The target is the protein component of ribonuclease P from Eubacteriales bacteria, part of the enzyme that trims precursor tRNAs. The site spans a helix, several strands and nearby loops, mixing positively charged side chains with nonpolar ones. The binder is a nanobody with three variable loops, CDR1 to CDR3, and numbering runs sequentially along each chain rather than following an antibody scheme.

Target sequence: MKVLDVLKKNKDYGRVCRRGKSVADRHIVMYFLDNNLGRCRYGFAVSRKIRSAVRRNRARRLLREACRLNKEKFPEGYDFVFMARRDMTDLKCQQVEESILKLLKRAEINRS

Starting nanobody: QVQLQESGGGLVQAGGSLRLSCTASGRTSSLLAMGWFRQAPGKEREFVATVMLIAGITDYADSVKGRFTISRDNAKNTVYLQMNSLKPEDTAVYYCAARLLPEGVVVGNYDYWGQGTQVTVSS

In silico complex, binder last:
Amino acid sequence: MKVLDVLKKNKDYGRVCRRGKSVADRHIVMYFLDNNLGRCRYGFAVSRKIRSAVRRNRARRLLREACRLNKEKFPEGYDFVFMARRDMTDLKCQQVEESILKLLKRAEINRS
Amino acid sequence: QVQLQESGGGLVQAGGSLRLSCTASGRTSSLLAMGWFRQAPGKEREFVATVMLIAGITDYADSVKGRFTISRDNAKNTVYLQMNSLKPEDTAVYYCAARLLPEGVVVGNYDYWGQGTQVTVSS
């Protein structure tokens, strides 16, 4: 069973979003920042335009699951924050996975 | 293209308060983040506070935590910096900065900067 190392502190989210590079498509913003840990950590955030608690929780779960299922495709040594944009709430898990993988490729940090 | 206009700077006694504002105009529909940086004479520009506009994530420099608060007007592309318990060390030119959504490209820095507003804290 694949397990993600999740960012828990608001300070870590703020640092990654402030200092990290970013890339986006219409569904997701991905922030990423080199760390000195030799492993990846993952943060998940949701647009303020998604107001329903149920929809916000679903968006967060979709992001987390898409990362978990594709953990081997991430480079080591990065902190990530994935932010769900408004348009993401209607996507299926596979569409979220495809978006994340394309963002990794655009950032030139994907594992081949 | 985005233009940033700061206001609210001035002279205040130590222990006092000021509220800075920054309004973004132009192509503001794709703003990702707005924030404040400052530069004191003879020093490098330093981070003060930022807010990620999509998710509302905030971040602060350690030197201002508990004294400064960044907020935004829900109806406008305006952010505020409430500065309380001001110290002479807070004297600087304060710059508003903004990042756009990086649709299709990787972006690492703030793209737009205001002209700055002077804050002077007298002892």
């Amino acid at each position: 069973m694949k397990v993600l190392d999740v960012l828990k502190k608001n300070k870590d989210y703020g640092r990654v979003c402030r200092r990290g590079k970013s890339v986006a498509d219409r569904h997701i913003v991905m922030y990423f920042l080199d760390n000195n840990l030799g492993r990846c950590r993952y943060g998940f955030a949701v647009s303020r335009k998604i107001r329903s608690a149920v929809r916000r929780n679903r968006a967060r779960r979709l992001l987390r699951e898409a990362c978990r299922l594709n953990k081997e495709k991430f480079p080591e040594g990065y902190d990530f924050v994935f932010m769900a944009r408004r348009d993401m709430t209607d996507l299926k898990c596979q569409q979220v996975e495809e978006s994340i993988l394309k963002l990794l490729k655009r950032a030139e940090i994907n594992r081949s | 293209q985005v233009q940033l206009q700061e206001s609210g700077g001035g002279l205040v006694q130590a222990g006092g308060s000021l509220r800075l504002s920054c309004t973004a105009s132009g192509r503001t529909s794709s703003l990702l983040a707005m924030g404040w940086f400052r530069q004191a004479p003879g020093k490098e520009r330093e981070f003060v506070a930022t807010v990620m506009l999509i998710a509302g994530i905030t971040d602060y420099a350690d030197s201002v935590k508990g004294r400064f608060t960044i907020s935004r007007d829900n109806a406008k592309n305006t952010v505020y910096l409430q500065m309380n318990s001001l110290k002479p060390e807070d004297t600087a030119v304060y710059y508003c900065a903004a990042r756009l959504l990086p649709e299709g490209v990787v972006v690492g820095n703030y793209d737009y900067w205001g002209q700055g507003t002077q804050v002077t804290v007298s002892s």

All structures and binding effects here are inferred by computation, not observed. Each round edits the working design, the best nanobody so far, and is judged against it.

What does Ala55→Leu do in CDR2?

Result: The predicted effect is strongly negative. Ala55 rests against the target's Met83, whereas the leucine variant has no reliably modelled binding arrangement. The larger side chain may not fit.

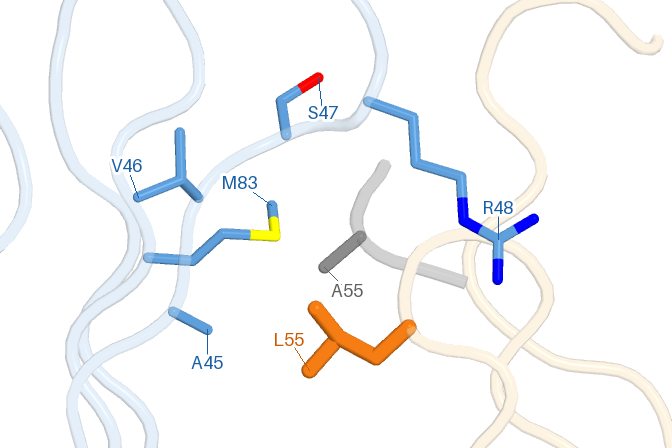
Ala55→Leu near the target's Ser47, Arg48 and Met83, with the old side chain gray, the new one orange and target residues blue. The close-ups each come from a single predicted structure, whose polar contacts are dashed; the description keeps to bonds found in a majority of the models.

How does Ala33→Ser fare in CDR1?

Result: It is predicted to be beneficial and enters the working design. Neither residue keeps a stable contact with the target, so the contacts leave the gain unexplained.

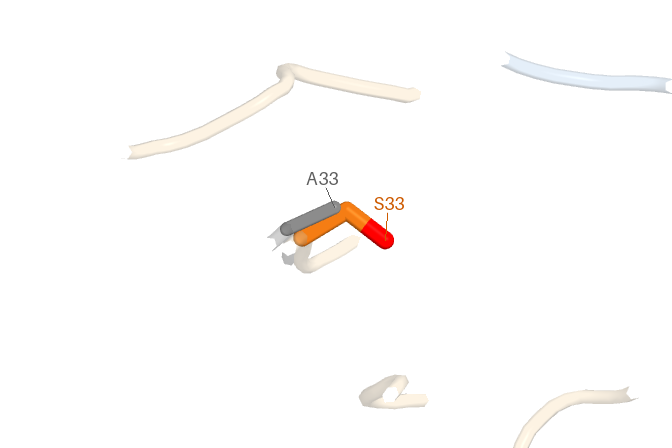
Ala33→Ser, with no target residue close enough to draw.

What happens with Leu101→Phe in CDR3?

Result: The variant is predicted to bind much worse. Leu101 only grazes the target's Val29 and Arg85, yet phenylalanine leaves the complex without a dependable model. A rigid ring may be harder to accommodate.

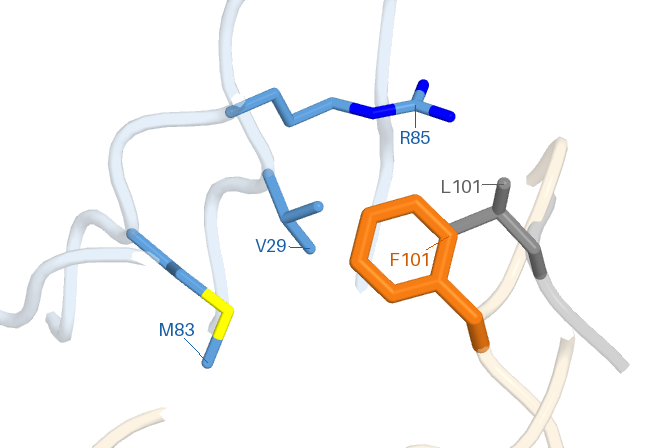
Leu101→Phe near the target's Val29, Met83 and Arg85.

What follows from Val106→Gly, also in CDR3?

Result: Predicted affinity decreases sharply. The binder's Val106 nestles against the target's Lys21, Phe32 and Ala107, and with glycine no convincing placement emerges. Removing the side chain probably sacrifices nonpolar packing and loosens the loop.

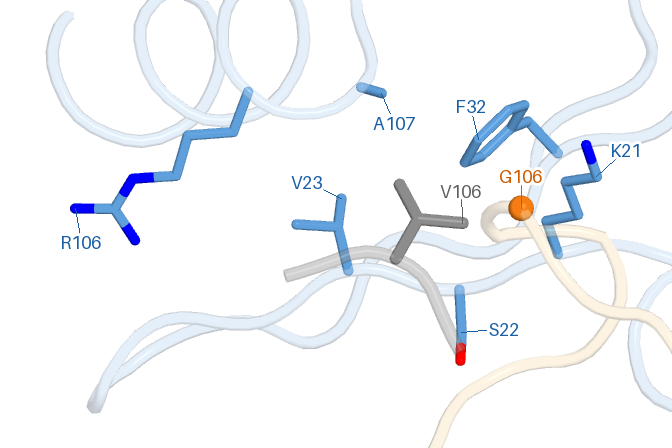
Val106→Gly, overlaid on the earlier design's pose, near the target's Lys21, Phe32 and Ala107.

How do Val105→Arg and Val107→Leu perform together in CDR3?

Result: The pair is predicted to bind much better, and both edits are kept. Binder position 105 still just brushes the target's Ser22 and Val23, while position 107 retains its backbone-to-backbone hydrogen bond with Ser22. These unchanged contacts do not explain the gain, and neither edit can be credited alone.

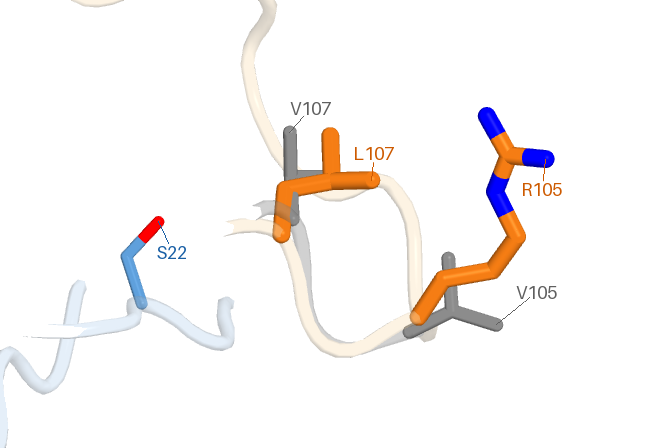
Val105→Arg and Val107→Leu beside the target's Ser22.

What is the effect of Met52→Asn in CDR2?

Result: Predicted affinity increases, and Asn52 joins the working design. Methionine lies against the target's Cys17, Arg18 and Tyr31. Asparagine instead hydrogen-bonds to Tyr31 and touches Met83. A short amide that pairs with the tyrosine seems to suit this spot better than a long nonpolar chain.

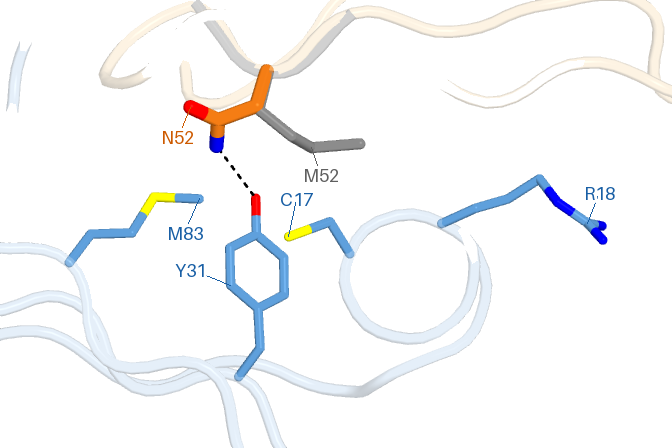
Met52→Asn among the target's Cys17, Arg18, Tyr31 and Met83.

Nearby in CDR2, what does Ile54→Gln change?

Result: The edit is predicted to be strongly deleterious. Ile54 packs against the target's Ser47 and Met83, and its backbone hydrogen-bonds to that of Arg48. Glutamine keeps the bond and the Met83 contact but loses Ser47, while the binder's Asn52 loses touch with Met83. A branched, nonpolar side chain likely seats this loop better.

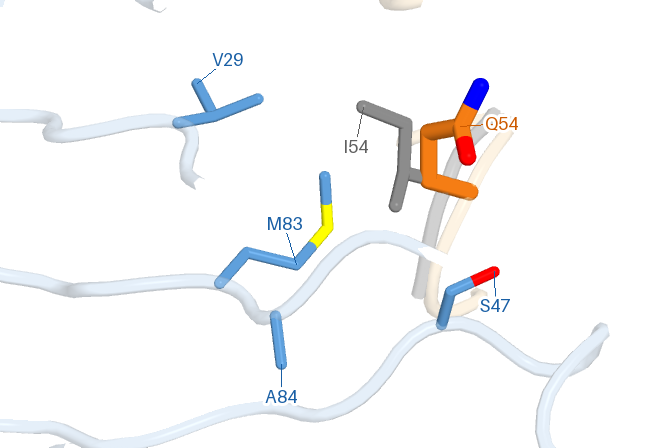
Ile54→Gln near the target's Ser47 and Met83.

How does Gly108→Phe compare in CDR3?

Result: It is predicted to be neutral, so glycine stays. The ring turns a glancing contact with the target's Lys21 into fuller packing, but more contact does not automatically improve a design.

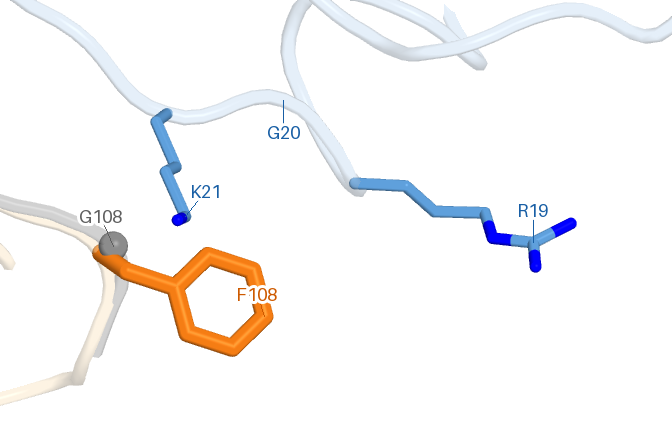
Gly108→Phe beside the target's Arg19, Gly20 and Lys21.

What comes of Thr50→Trp in CDR2?

Result: The variant scores below the working design in predicted binding. Threonine sits against the target's Arg18, and tryptophan reaches Cys17 as well. Its bulk may cost more beside the helix than the added contact returns.

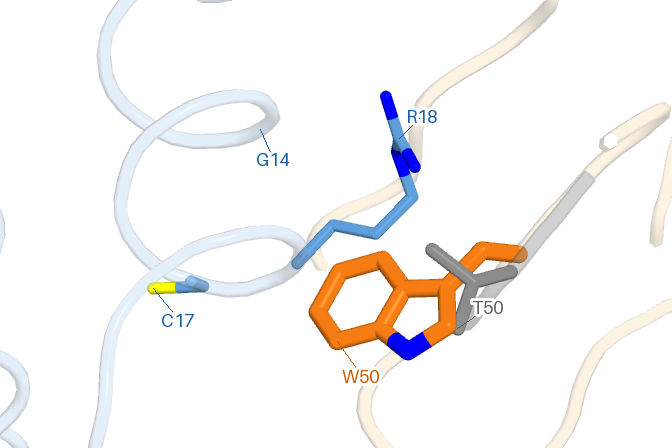
Thr50→Trp near the target's Gly14, Cys17 and Arg18.

What about Leu32→Arg in CDR1 combined with Leu107→Arg in CDR3?

Result: The predicted effect is negative. Leu32 packs against the target's Val29 and Tyr31; arginine keeps Tyr31, gives up Val29 and hydrogen-bonds to Ser22. Binder position 107 holds its backbone bond to Ser22. Elsewhere, the binder's Gly104 gains a backbone bond with the target's Ala24, while its Leu101 loses the target's Arg85. Lost nonpolar packing or extra positive charge near a basic surface could be responsible, but the edits cannot be separated.

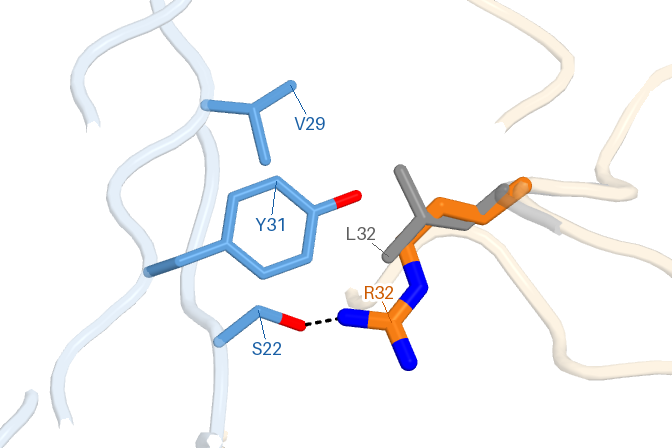
Leu32→Arg near the target's Ser22, Val29 and Tyr31.

How does the design respond to Arg99→Thr in CDR3?

Result: It is predicted to bind far worse. Arg99 hydrogen-bonds to the target's backbone at Cys17, Arg18 and Gly20, where the helix ends. Arginine is well suited to capping the exposed carbonyls at a helix end, and threonine is probably too short. The variant yields no trustworthy model of the complex.

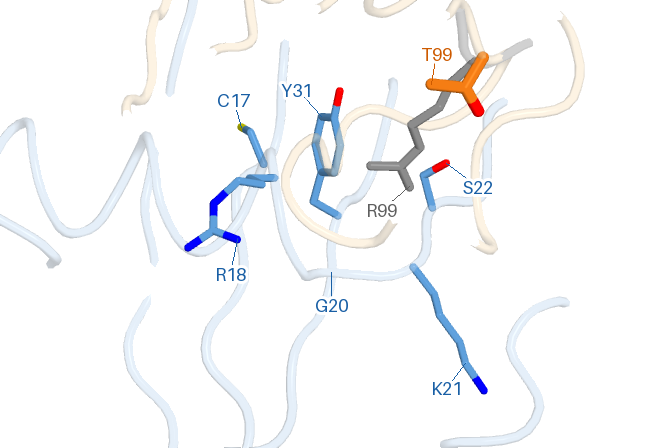
Arg99→Thr, overlaid on the earlier design's pose, near the target's Cys17, Arg18 and Gly20.

What does Ile57→Val do in CDR2?

Result: Predicted affinity is essentially unchanged, and isoleucine remains. Both side chains rest on the target's Tyr13 and Cys17, with valine also meeting Met83. Either branched, nonpolar residue appears adequate for this patch.

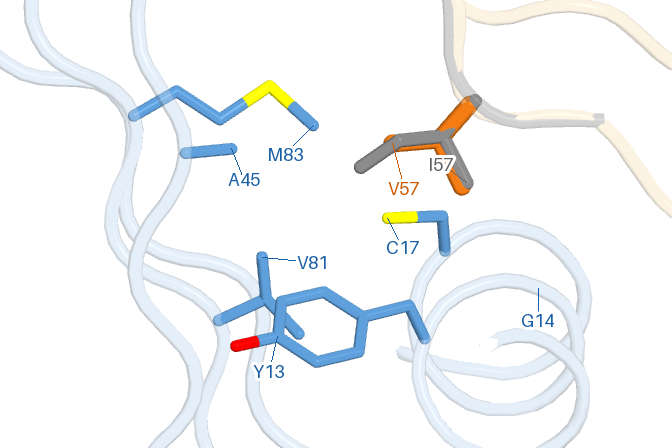
Ile57→Val near the target's Tyr13, Cys17 and Met83.

How does Arg99→Ser fare in CDR3?

Result: The predicted effect is strongly negative. As with threonine, no reliable arrangement is found. A small hydroxyl side chain apparently cannot replace arginine's long reach to the target's backbone at Cys17, Arg18 and Gly20.

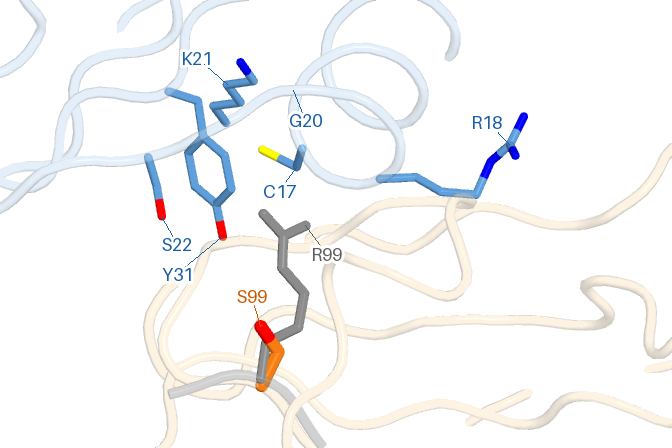
Arg99→Ser, overlaid on the earlier design's pose, near the target's Cys17, Arg18 and Gly20.

What happens with Ala55→Ser in CDR2?

Result: Predicted affinity decreases steeply. In the working design, Ala55 touches the target's Met83 and makes a backbone hydrogen bond to Arg48. Serine preserves the packing but not the bond. Taken with the leucine variant, this suggests a position that needs to be both small and nonpolar.

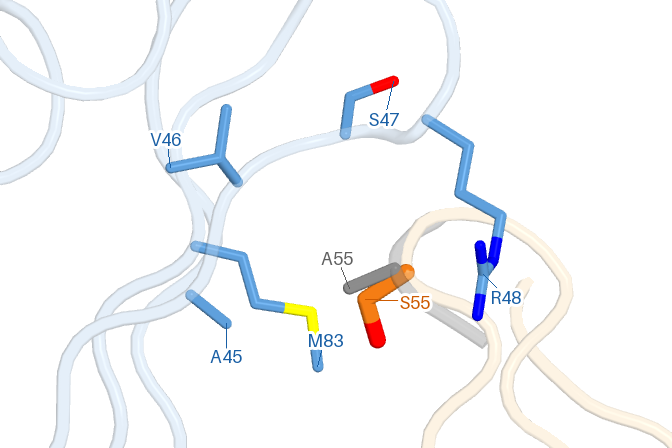
Ala55→Ser near the target's Ser47, Arg48 and Met83.

What is the effect of Asp59→Gln, further along CDR2?

Result: The edit is predicted to be highly deleterious. Both residues lie against the target's Gly14 and Arg18, but only aspartate forms a salt bridge with Arg18. Losing the negative charge is the likely cause.

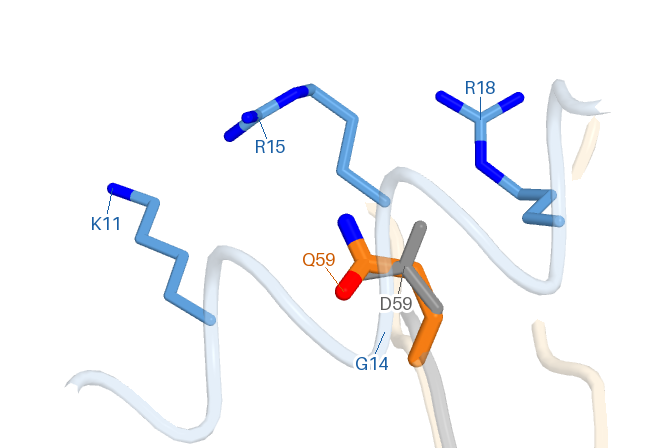
Asp59→Gln near the target's Gly14, Arg15 and Arg18.

How do Ala55→Leu in CDR2 and Val106→Thr in CDR3 perform together?

Result: The pair scores far below the working design in predicted binding. Leu55 keeps the target's Met83 and reaches Ala45 and Val46, but loses the bond to Arg48. Thr106 keeps the target's Lys21 and Phe32 but not Ala107. The binder's Gly104 gains a backbone bond with Ala24, while its Leu32, Asn52 and Ile57 lose the target's Val29, Met83 and Cys17, respectively. Leucine alone was already damaging in the predictions, so threonine's share is unknown.

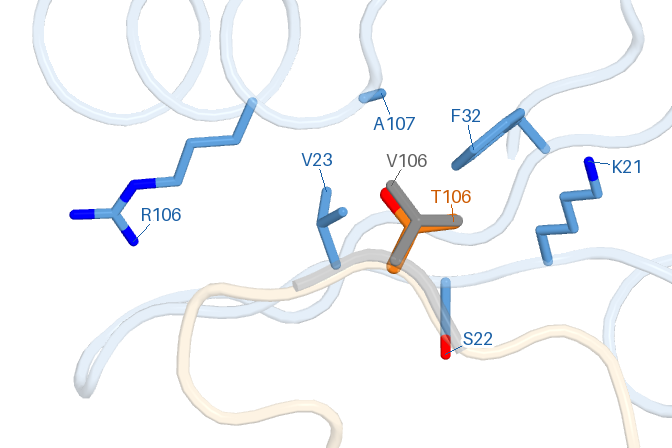
Val106→Thr near the target's Lys21, Phe32 and Ala107.

What does Leu107→Ile change in CDR3?

Result: It is predicted to be neutral, and leucine stays. Isoleucine keeps the backbone pairing with the target's Ser22 and adds another hydrogen bond to that residue. Because the contact runs through the binder's main chain, similar side chains may be interchangeable here.

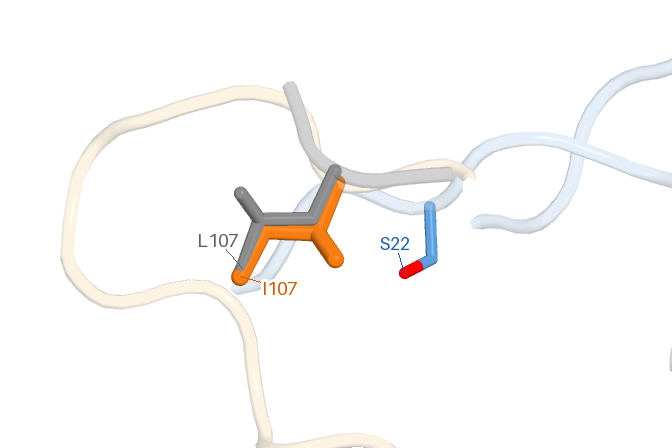
Leu107→Ile beside the target's Ser22.

What follows from Arg105→Tyr in CDR3?

Result: The variant is predicted to bind worse. The binder's Arg105 skims the target's Ser22, Val23 and Arg106, whereas tyrosine makes no lasting contact. The binder's Leu101 also loses the target's Arg85. The loop may shift, although such light contacts offer only a partial explanation.

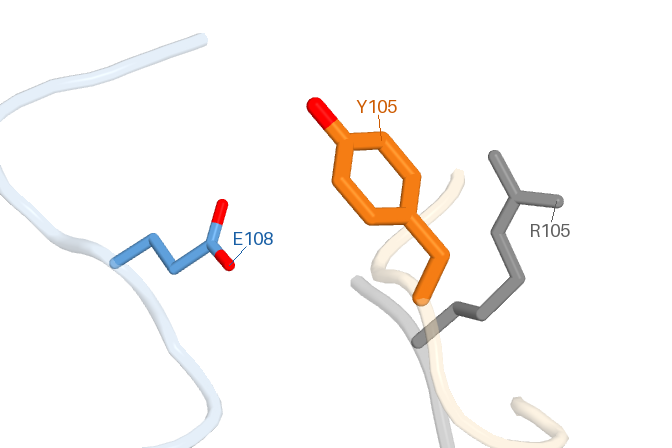
Arg105→Tyr near the target's Glu108.

The best design overall carries Ala33→Ser, Met52→Asn, Val105→Arg and Val107→Leu. It is predicted to bind much better than the starting nanobody, with a confidently modelled interface.

Final nanobody: QVQLQESGGGLVQAGGSLRLSCTASGRTSSLLSMGWFRQAPGKEREFVATVNLIAGITDYADSVKGRFTISRDNAKNTVYLQMNSLKPEDTAVYYCAARLLPEGRVLGNYDYWGQGTQVTVSS

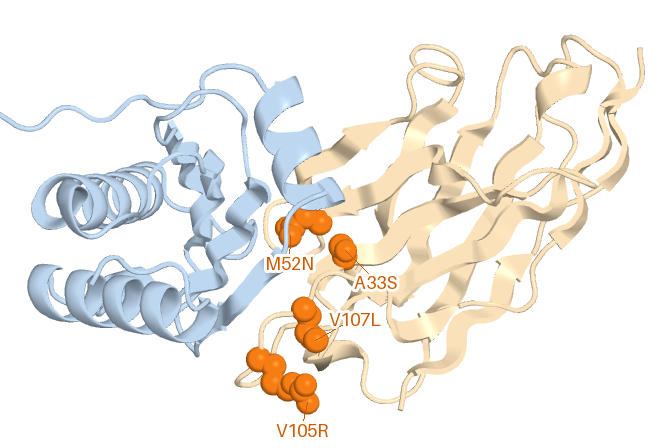
The whole final complex, with the target pale blue, the binder pale orange and side chains that differ from the start as orange spheres.

So what does this target want? At its helix, the predictions favor the binder's long Arg99 bonding to the backbone and its negatively charged Asp59 pairing with the target's Arg18. Around the target's Met83, they favor branched, nonpolar Ile54 and small Ala55, with Asn52 offering a hydrogen bond to the target's Tyr31.

Nonpolar side chains support the rest: the binder's Val106 against the target's Phe32, its Leu32 against Val29, and isoleucine or valine at 57 against Tyr13. Binder position 107 pairs with the target's Ser22 through its backbone and accepts leucine or isoleucine. Serine is favored at binder position 33, and arginine over tyrosine at 105, for reasons the contacts leave unclear.

On the binder, the predictions argue against shortening Arg99, neutralizing Asp59, stripping Val106 to glycine, putting polar side chains at 54 or 55, and adding bulk at 50, 55 or 101.